# Mutating a nanobody against an Enterococcus DUF771 protein

The target was a DUF771 domain-containing protein from Enterococcus.

Target sequence, possibly a single domain: MTQLIESKISIKIPSNLILIEKAKVLELENQSLIGQTWNAKDVTNRLGGKDIRDWKLVFYKHREEVDIKNGGFVKFPTRKGMPWKFHAKMTAHFIDNHWKEFMETKDRF

Starting nanobody: QLQLVESGGGLVQAGGSMRLSCAASRNIDNYLMGWHRQAPGKQRELVAKILVVEPTYADSVKGRFTISRDNTKNTVYLQMNSLKVEDTAVYYCAALHIPSLQLYWGQGTQVTVSS

Here is the predicted structure of the unmutated complex.
């Protein structure tokens, strides 16, 4: 049987540090999108249900920048039926930086 | 400005096939390309469109029509199989410039399907 010795101590946490539960760390890491790959449904969900017909035009407009073949973060479909793949963290940043463009772009074809 | 010239229309018997072509006056890499049609007394309707590799079709033509594009020739094609009298219309080539969202139209080509 292990004996327990108890004492009271005070530890000051520096203002640039916090105590945080492990479960909260895992939740924050998941919210950071690090290491996640998104599909088209994830992009639709990130854009509040905006139609893929509309939001894909923004990615195509910027394809020189965003295409993985050019060092970007989007794997565009190269054949009929091939799925989209997105680097989740980079795509979230791109959406944030282009939010107005995503909201205003509509496939009027 | 982008100019579009349709060709390949004409008269065909029901059940037959026809291929429409649309020649663009410049490179079409940055364009969504497609076809609309307008039958007498009806509104113009989307038939098919293709952005890069992914086509979209109207329900009335799915499985019968095939859109394709050849960017090296600045040309878009509409292969129409199992044609019906209801497919009779003027077929218009259309192009949407993706960066500006500007829409361009051809003059149209008549397709007539006889029974």
């Amino acid at each position: 049987m292990t004996q327990l010795i108890e004492s009271k101590i005070s530890i000051k946490i520096p203002s640039n540090l916090i105590l945080i539960e492990k479960a909260k760390v895992l939740e924050l890491e998941n919210q950071s999108l690090i290491g996640q790959t998104w599909n088209a449904k994830d992009v639709t969900n990130r854009l509040g249900g905006k139609d893929i017909r509309d939001w894909k035009l923004v990615f195509y407009k910027h394809r020189e920048e965003v295409d993985i073949k050019n060092g970007g973060f989007v794997k565009f479909p190269t054949r009929k039926g091939m799925p989209w793949k997105f680097h989740a963290k980079m795509t979230a940043h791109f959406i944030d930086n282009h939010w107005k463009e995503f909201m205003e772009t509509k496939d009027r074809f | 400005q982008l100019q579009l010239v349709e060709s390949g229309g004409g008269l065909v018997q029901a059940g037959g096939s026809m291929r429409l072509s649309c020649a663009a006056s410049r490179n079409i890499d940055n364009y969504l390309m497609g076809w609309h049609r307008q039958a007498p007394g009806k509104q113009r309707e989307l038939v098919a469109k293709i952005l890069v590799v992914e086509p979209t079709y109207a329900d009335s033509v799915k499985g019968r029509f095939t859109i394709s594009r050849d960017n090296t020739k600045n040309t878009v094609y509409l292969q129409m199989n199992s044609l019906k009298v209801e497919d009779t219309a003027v077929y218009y080539c259309a192009a949407l410039h993706i960066p500006s969202l500007q829409l361009y139209w051809g003059q149209g080509t008549q397709v007539t399907v006889s029974s």

All structures and outcomes described here were computed, and none was measured.

## The surface around target Tyr60, Lys61 and Phe109

The first candidate carried Val52Met + Ala94Met (numbered sequentially along the chain), and the predicted outcome for engagement of the target was a large loss. In the parent, Val52 of CDR2 lay against target Tyr60, and Ala94 of CDR3 against target Phe109. With both methionines present, the nanobody could not be placed reliably. Crowding was a plausible cause, though neither mutation could be blamed alone. The starting design remained the parent, as a parent did until a candidate bettered it.

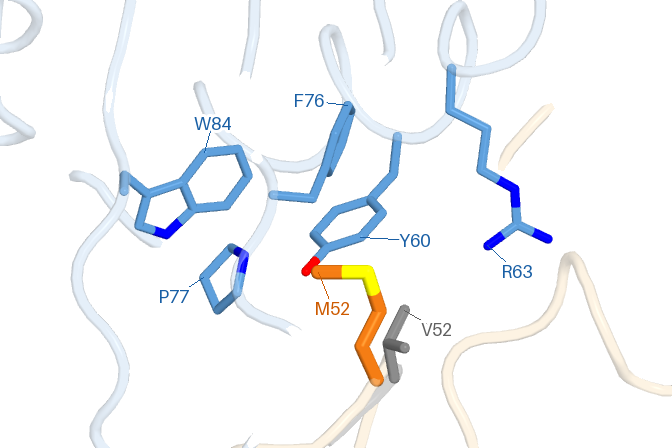
Val52Met laid onto the parent's pose, with the old side chain gray, the new one orange, and target Tyr60, Arg63, Phe76, Pro77 and Trp84 blue. Only one of the repeated predictions is pictured each time, with dashes for its possible hydrogen bonds; some don't hold up in repeat predictions, and the text doesn't count them.

Pro99Lys + Leu103Val, both in CDR3, was predicted to disfavor binding. Pro99 had made a backbone hydrogen bond to target Lys61; the lysine instead rested against that residue and formed a salt bridge with target Glu64. The shorter Val103 hardly reached target Phe109, which the leucine had met directly. Binder Lys49 gained a hydrogen bond to the Phe109 backbone, but binder Leu46 and Pro55 parted from target Phe109 and Lys80, respectively. The new polar contacts apparently did not repay what was lost.

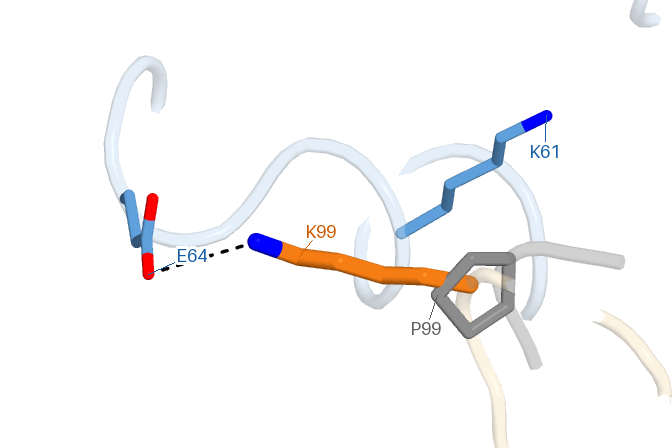
Pro99Lys with target Lys61 and Glu64.

With Gly34His in CDR1, the nanobody was expected to bind far worse. The glycine had only grazed target Phe109, and the mutant had no dependable pose. A glycine beside an aromatic ring can matter for the room it leaves, and histidine probably took up that room.

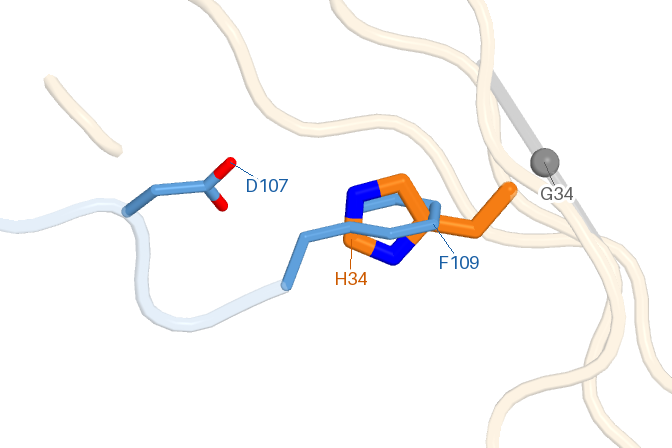
Gly34His laid onto the parent's pose, with target Asp107 and Phe109.

Per the model, Ile98Leu + Pro99Tyr probably impaired recognition of the target. Ile98 had touched target Tyr60 and Lys61, whereas leucine, which branches farther from the backbone, kept only Tyr60. Tyr99 leaned on target Lys61 without the backbone hydrogen bond made by proline. Either change could have loosened this part of CDR3.

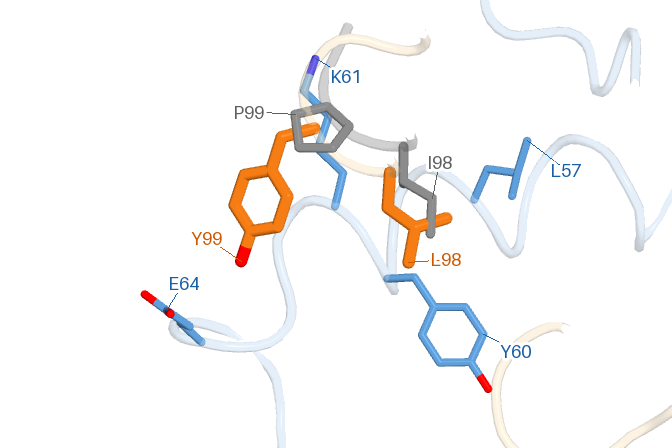
Ile98Leu + Pro99Tyr with target Leu57, Tyr60, Lys61 and Glu64.

For Leu103Ala, the computed outcome was a large loss. Leu103 had been one of the side chains surrounding target Phe109, and cutting it back to a methyl group left no convincing complex. The ring seemed to need a substantial nonpolar wall on this side.

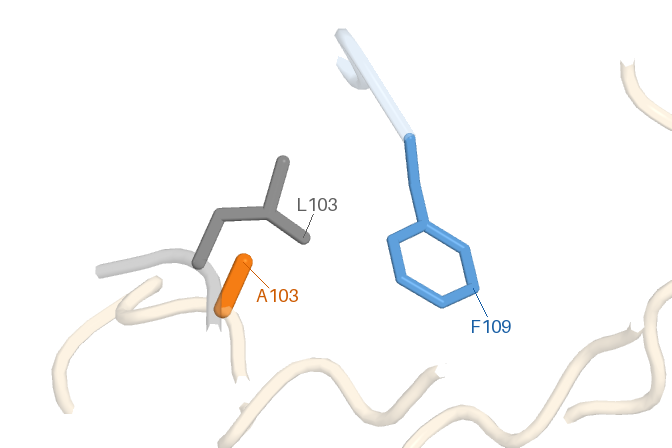
Leu103Ala with target Phe109.

Leu32Phe in CDR1 disfavored binding in the prediction. The leucine had contacted target Phe109, and phenylalanine kept that contact while also reaching target Leu57 and Tyr60. However, binder Leu46, Pro55 and Ile98 came away from target Phe109, Lys80 and Lys61, respectively. The rigid ring may have won its local contacts by unseating the rest of the interface.

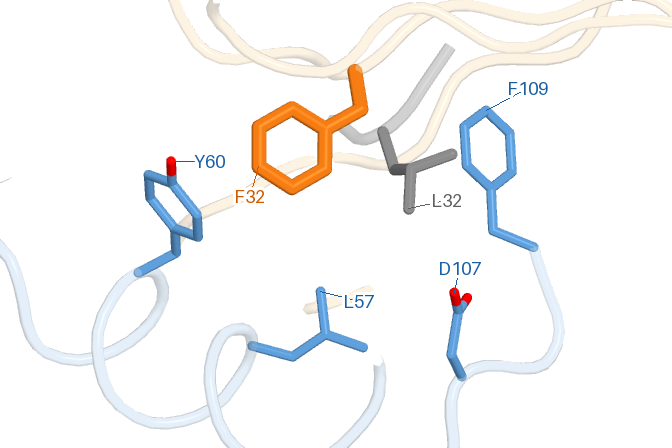
Leu32Phe with target Leu57, Tyr60, Asp107 and Phe109.

Once Asn30Glu was made, the nanobody was predicted to bind worse. Asn30 had hydrogen-bonded to target Arg63. Glutamate might seem a natural partner for arginine, yet it found no stable contact with the target, perhaps because its extra length misplaced the carboxylate.

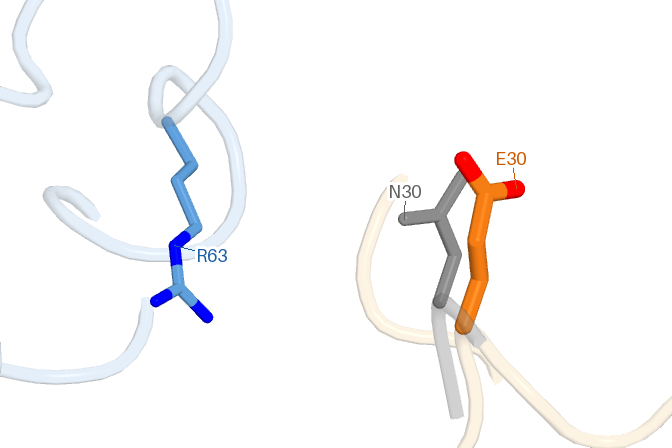
Asn30Glu with target Arg63.

Ala94Tyr, according to the model, probably impaired recognition severely. The alanine methyl had sat directly against target Phe109, and with tyrosine no trustworthy pose emerged. The likely reason was lack of space, which would also fit the earlier candidate containing Ala94Met.

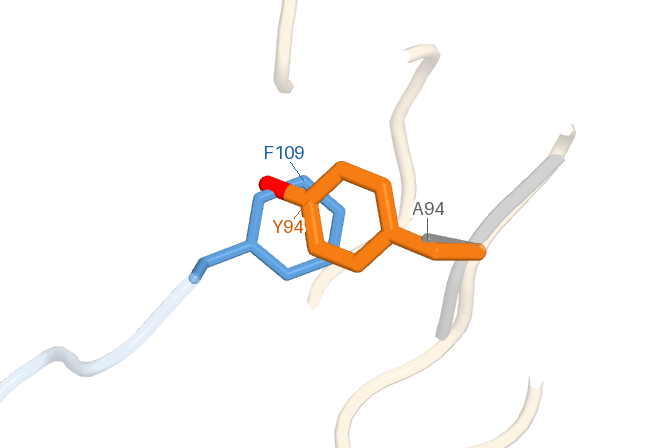
Ala94Tyr laid onto the parent's pose, with target Phe109.

## CDR2 and CDR3 along the target's helix and loops

The predicted outcome of Val52Ile was an improvement. Isoleucine lay against target Tyr60 as valine had, and nearby binder Glu54 gained a salt bridge to target Lys56. The benefit may therefore have come from a small adjustment of CDR2 more than from the added carbon itself. This candidate became the parent.

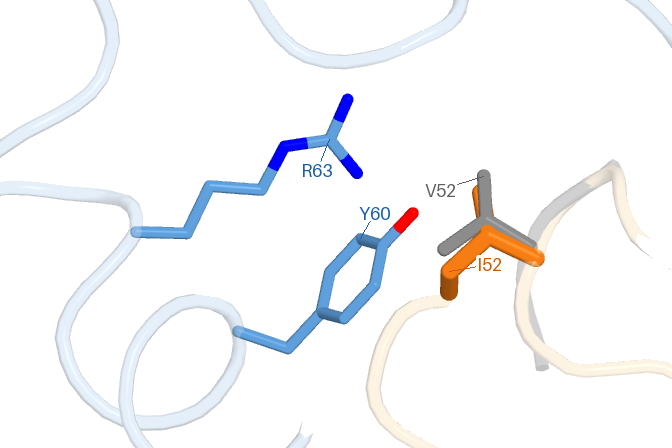
Val52Ile with target Tyr60 and Arg63.

Ile98Val, made on that new parent, was computed to disfavor binding strongly. Here Ile98 had spanned Leu57, Tyr60 and Lys61 on the target's helix, and valine no longer reached Lys61. Binder Val53 also exchanged target Pro77 for Lys80. Since leucine at position 98 had likewise lost Lys61, both the length and the branching of isoleucine appeared to matter.

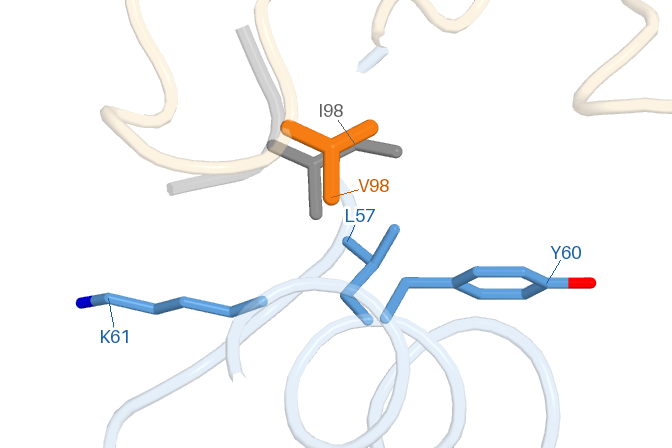
Ile98Val with target Leu57, Tyr60 and Lys61.

With Leu101Asp, the nanobody was expected to bind far worse. Leu101 had merely brushed target Leu57 and Thr105, yet the mutant could not be positioned with any certainty. Such light contacts did not explain the size of the loss, although a charge beside a nonpolar surface may have been costly to desolvate.

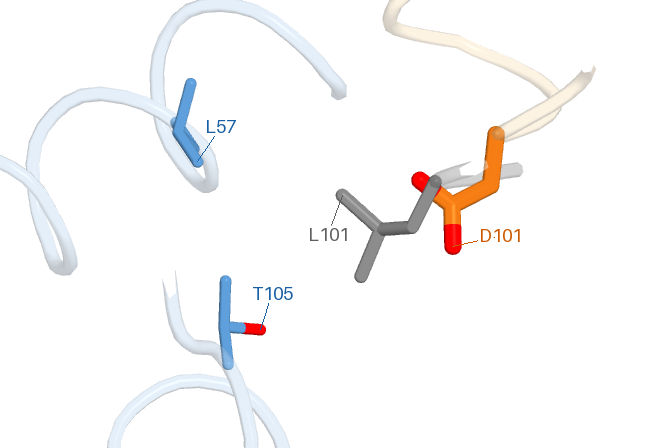
Leu101Asp with target Leu57 and Thr105.

Per the model, Val53Ala probably weakened recognition. Valine had nestled against Pro77, Thr78 and Arg79 in a target loop, and alanine retained only Arg79. A lone methyl was presumably too small to cover that stretch.

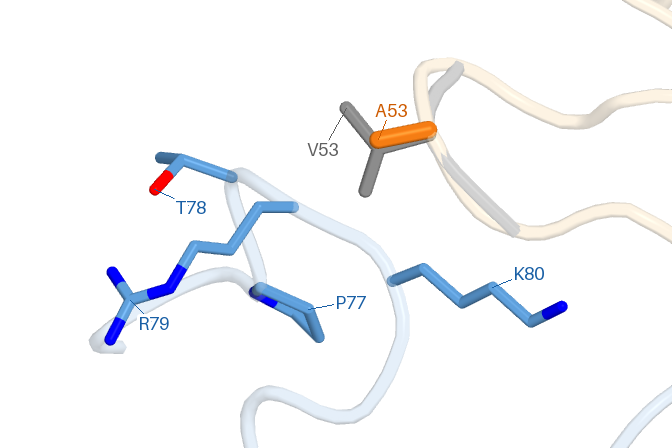
Val53Ala with target Pro77, Thr78, Arg79 and Lys80.

For Pro99Lys on its own, the predicted outcome was a large loss. In this parent the proline made only glancing contact with target Lys61, while lysine again lay against it and bridged to target Glu64. The contacts thus did not account for the result. Every candidate that replaced Pro99 fared worse, so its restraint on the CDR3 backbone may have been worth more than a salt bridge.

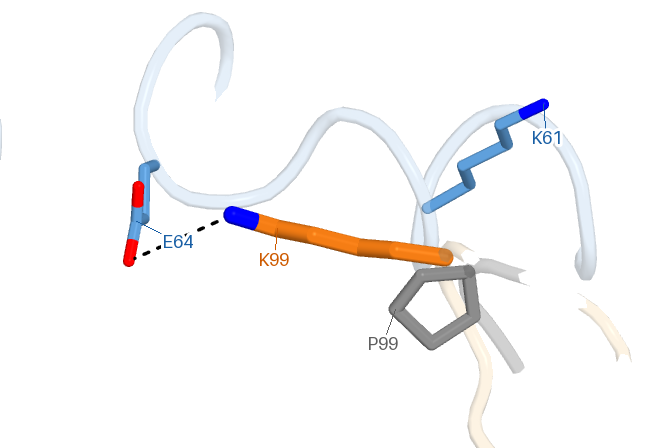
Pro99Lys with target Lys61 and Glu64.

## The pocket for target Phe109 and neighboring CDR2

Leu32Met favored binding in the prediction. Methionine met target Phe109 just as leucine had, with no other change in contacts to explain the gain. Its flexible, unbranched chain may have fitted the ring more comfortably than leucine or the bulkier phenylalanine. The parent now carried Leu32Met + Val52Ile.

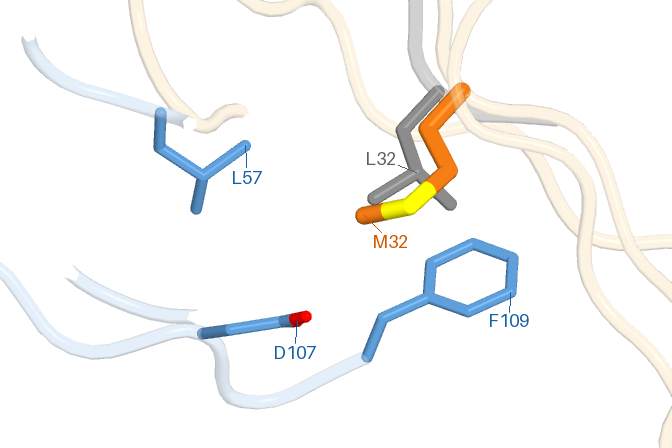
Leu32Met with target Leu57, Asp107 and Phe109.

When Lys49Met was made, the nanobody was predicted to bind far worse. The lysine had done double duty, lying against target Phe109 while its charged tip paired with target Asp107. Methionine preserved only the nonpolar contact. Binder Glu54 also lost its salt bridge to target Lys56 and a hydrogen bond to target Trp84, and binder Val53 left target Pro77. The pairing with Asp107 therefore seemed to help anchor much of CDR2.

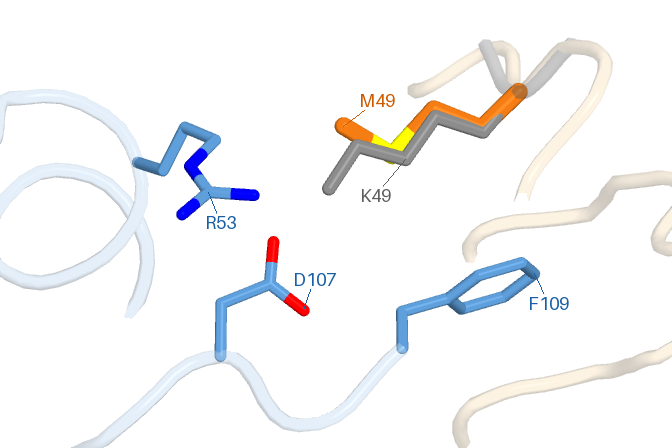
Lys49Met with target Arg53, Asp107 and Phe109.

Met32Glu + Val53Phe, as modelled, probably impaired recognition. Glu32 still touched target Phe109 but brought a negative charge close to target Asp107. Phe53 kept valine's loop contacts and added target Lys80. Elsewhere, binder Leu51 gained target Leu57 and binder Leu101 gained target Thr105, while binder Glu54 lost target Pro77 and its hydrogen bond to Trp84, and binder Pro55 lost target Lys80. Charge repulsion and crowding at the loop were both plausible, and this candidate could not separate them.

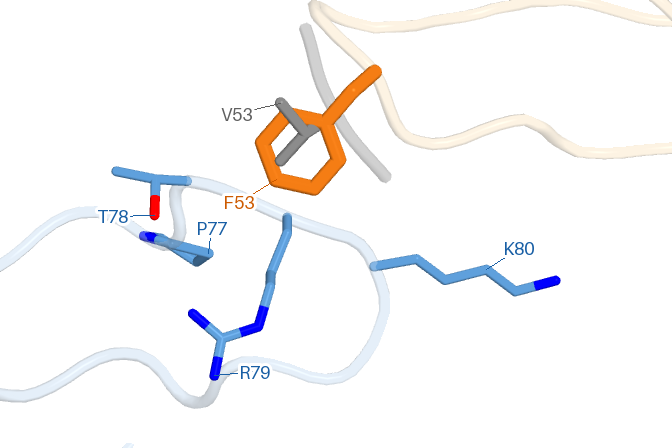
Val53Phe with target Pro77, Thr78, Arg79 and Lys80.

The computed outcome of Ile52Gly + Ser100Thr was an improvement. Glycine gave up most of the contact with target Tyr60, and neither serine nor threonine at position 100 engaged the target consistently. The visible gain was binder Leu51 settling against target Leu57. Glycine may have let CDR2 adjust, or threonine may have steadied CDR3, but neither was tried alone. Both passed into the new parent.

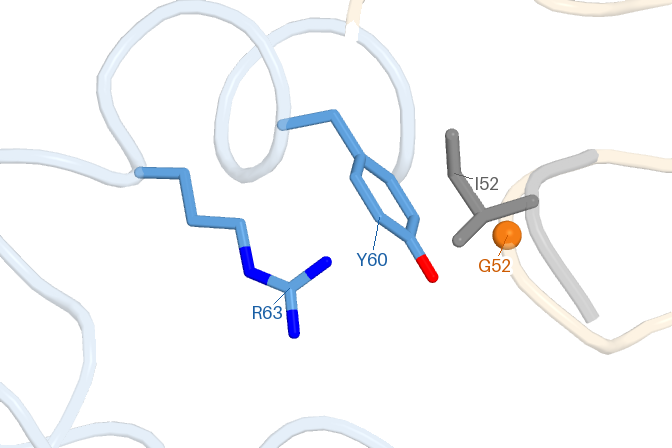
Ile52Gly with target Tyr60 and Arg63.

Leu103Met had an essentially neutral influence on predicted binding. Methionine lined target Phe109 as leucine did, consistent with a need for more nonpolar reach than valine or alanine had offered. The parent kept its leucine.

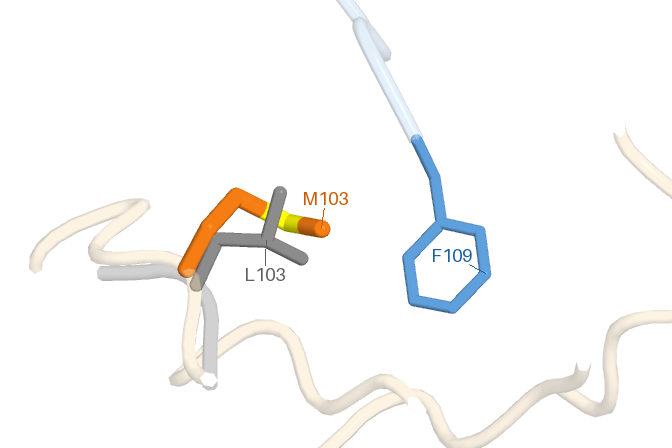
Leu103Met with target Phe109.

## The whole interface

The best design overall carried Leu32Met + Val52Gly + Ser100Thr relative to the start. It was predicted to bind far better than the starting nanobody, and its interface was modelled with confidence.

Final sequence: QLQLVESGGGLVQAGGSMRLSCAASRNIDNYMMGWHRQAPGKQRELVAKILGVEPTYADSVKGRFTISRDNTKNTVYLQMNSLKVEDTAVYYCAALHIPTLQLYWGQGTQVTVSS

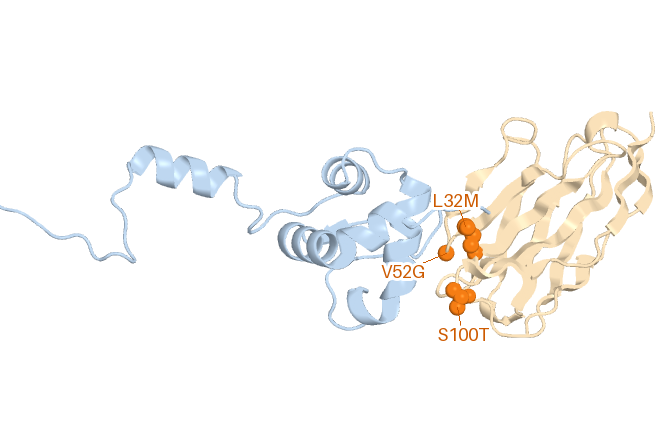
The final complex, with the target pale blue, the binder pale orange, and the side chains that differ from the start as orange spheres.

Above all, the predictions favored a close-fitting, largely nonpolar pocket for target Phe109, built from binder Met32, His36, Leu46, Lys49, Ala94, Leu96 and Leu103. Methionine did best at position 32, leucine or methionine served at 103, and small residues were preferred at 34 and 94. Lysine was favored at 49, where it paired with target Asp107, despite lying near the like-charged target Arg53.

Along the target's helix, the predictions favored binder Ile98 against Tyr60 and Lys61, with Pro99, Leu101 and Asn30 retained in the binder. At position 53, valine covered the target's Pro77 to Arg79 better than alanine. Binder Leu51, Glu54 and Pro55 also made contacts but, like His36, Leu46 and Leu96, were never varied. Position 52 followed no simple size rule, since both isoleucine and glycine appeared in improved candidates.

The predictions argued against filling the Phe109 pocket with bulky rings, shortening its wall at 103, removing the charge at 49, or trimming Ile98. Candidates with acidic residues at binder positions 30, 32 or 101 also fared worse, although the one at 32 came with a second mutation. An added contact, even a salt bridge, was by itself no assurance of better predicted binding.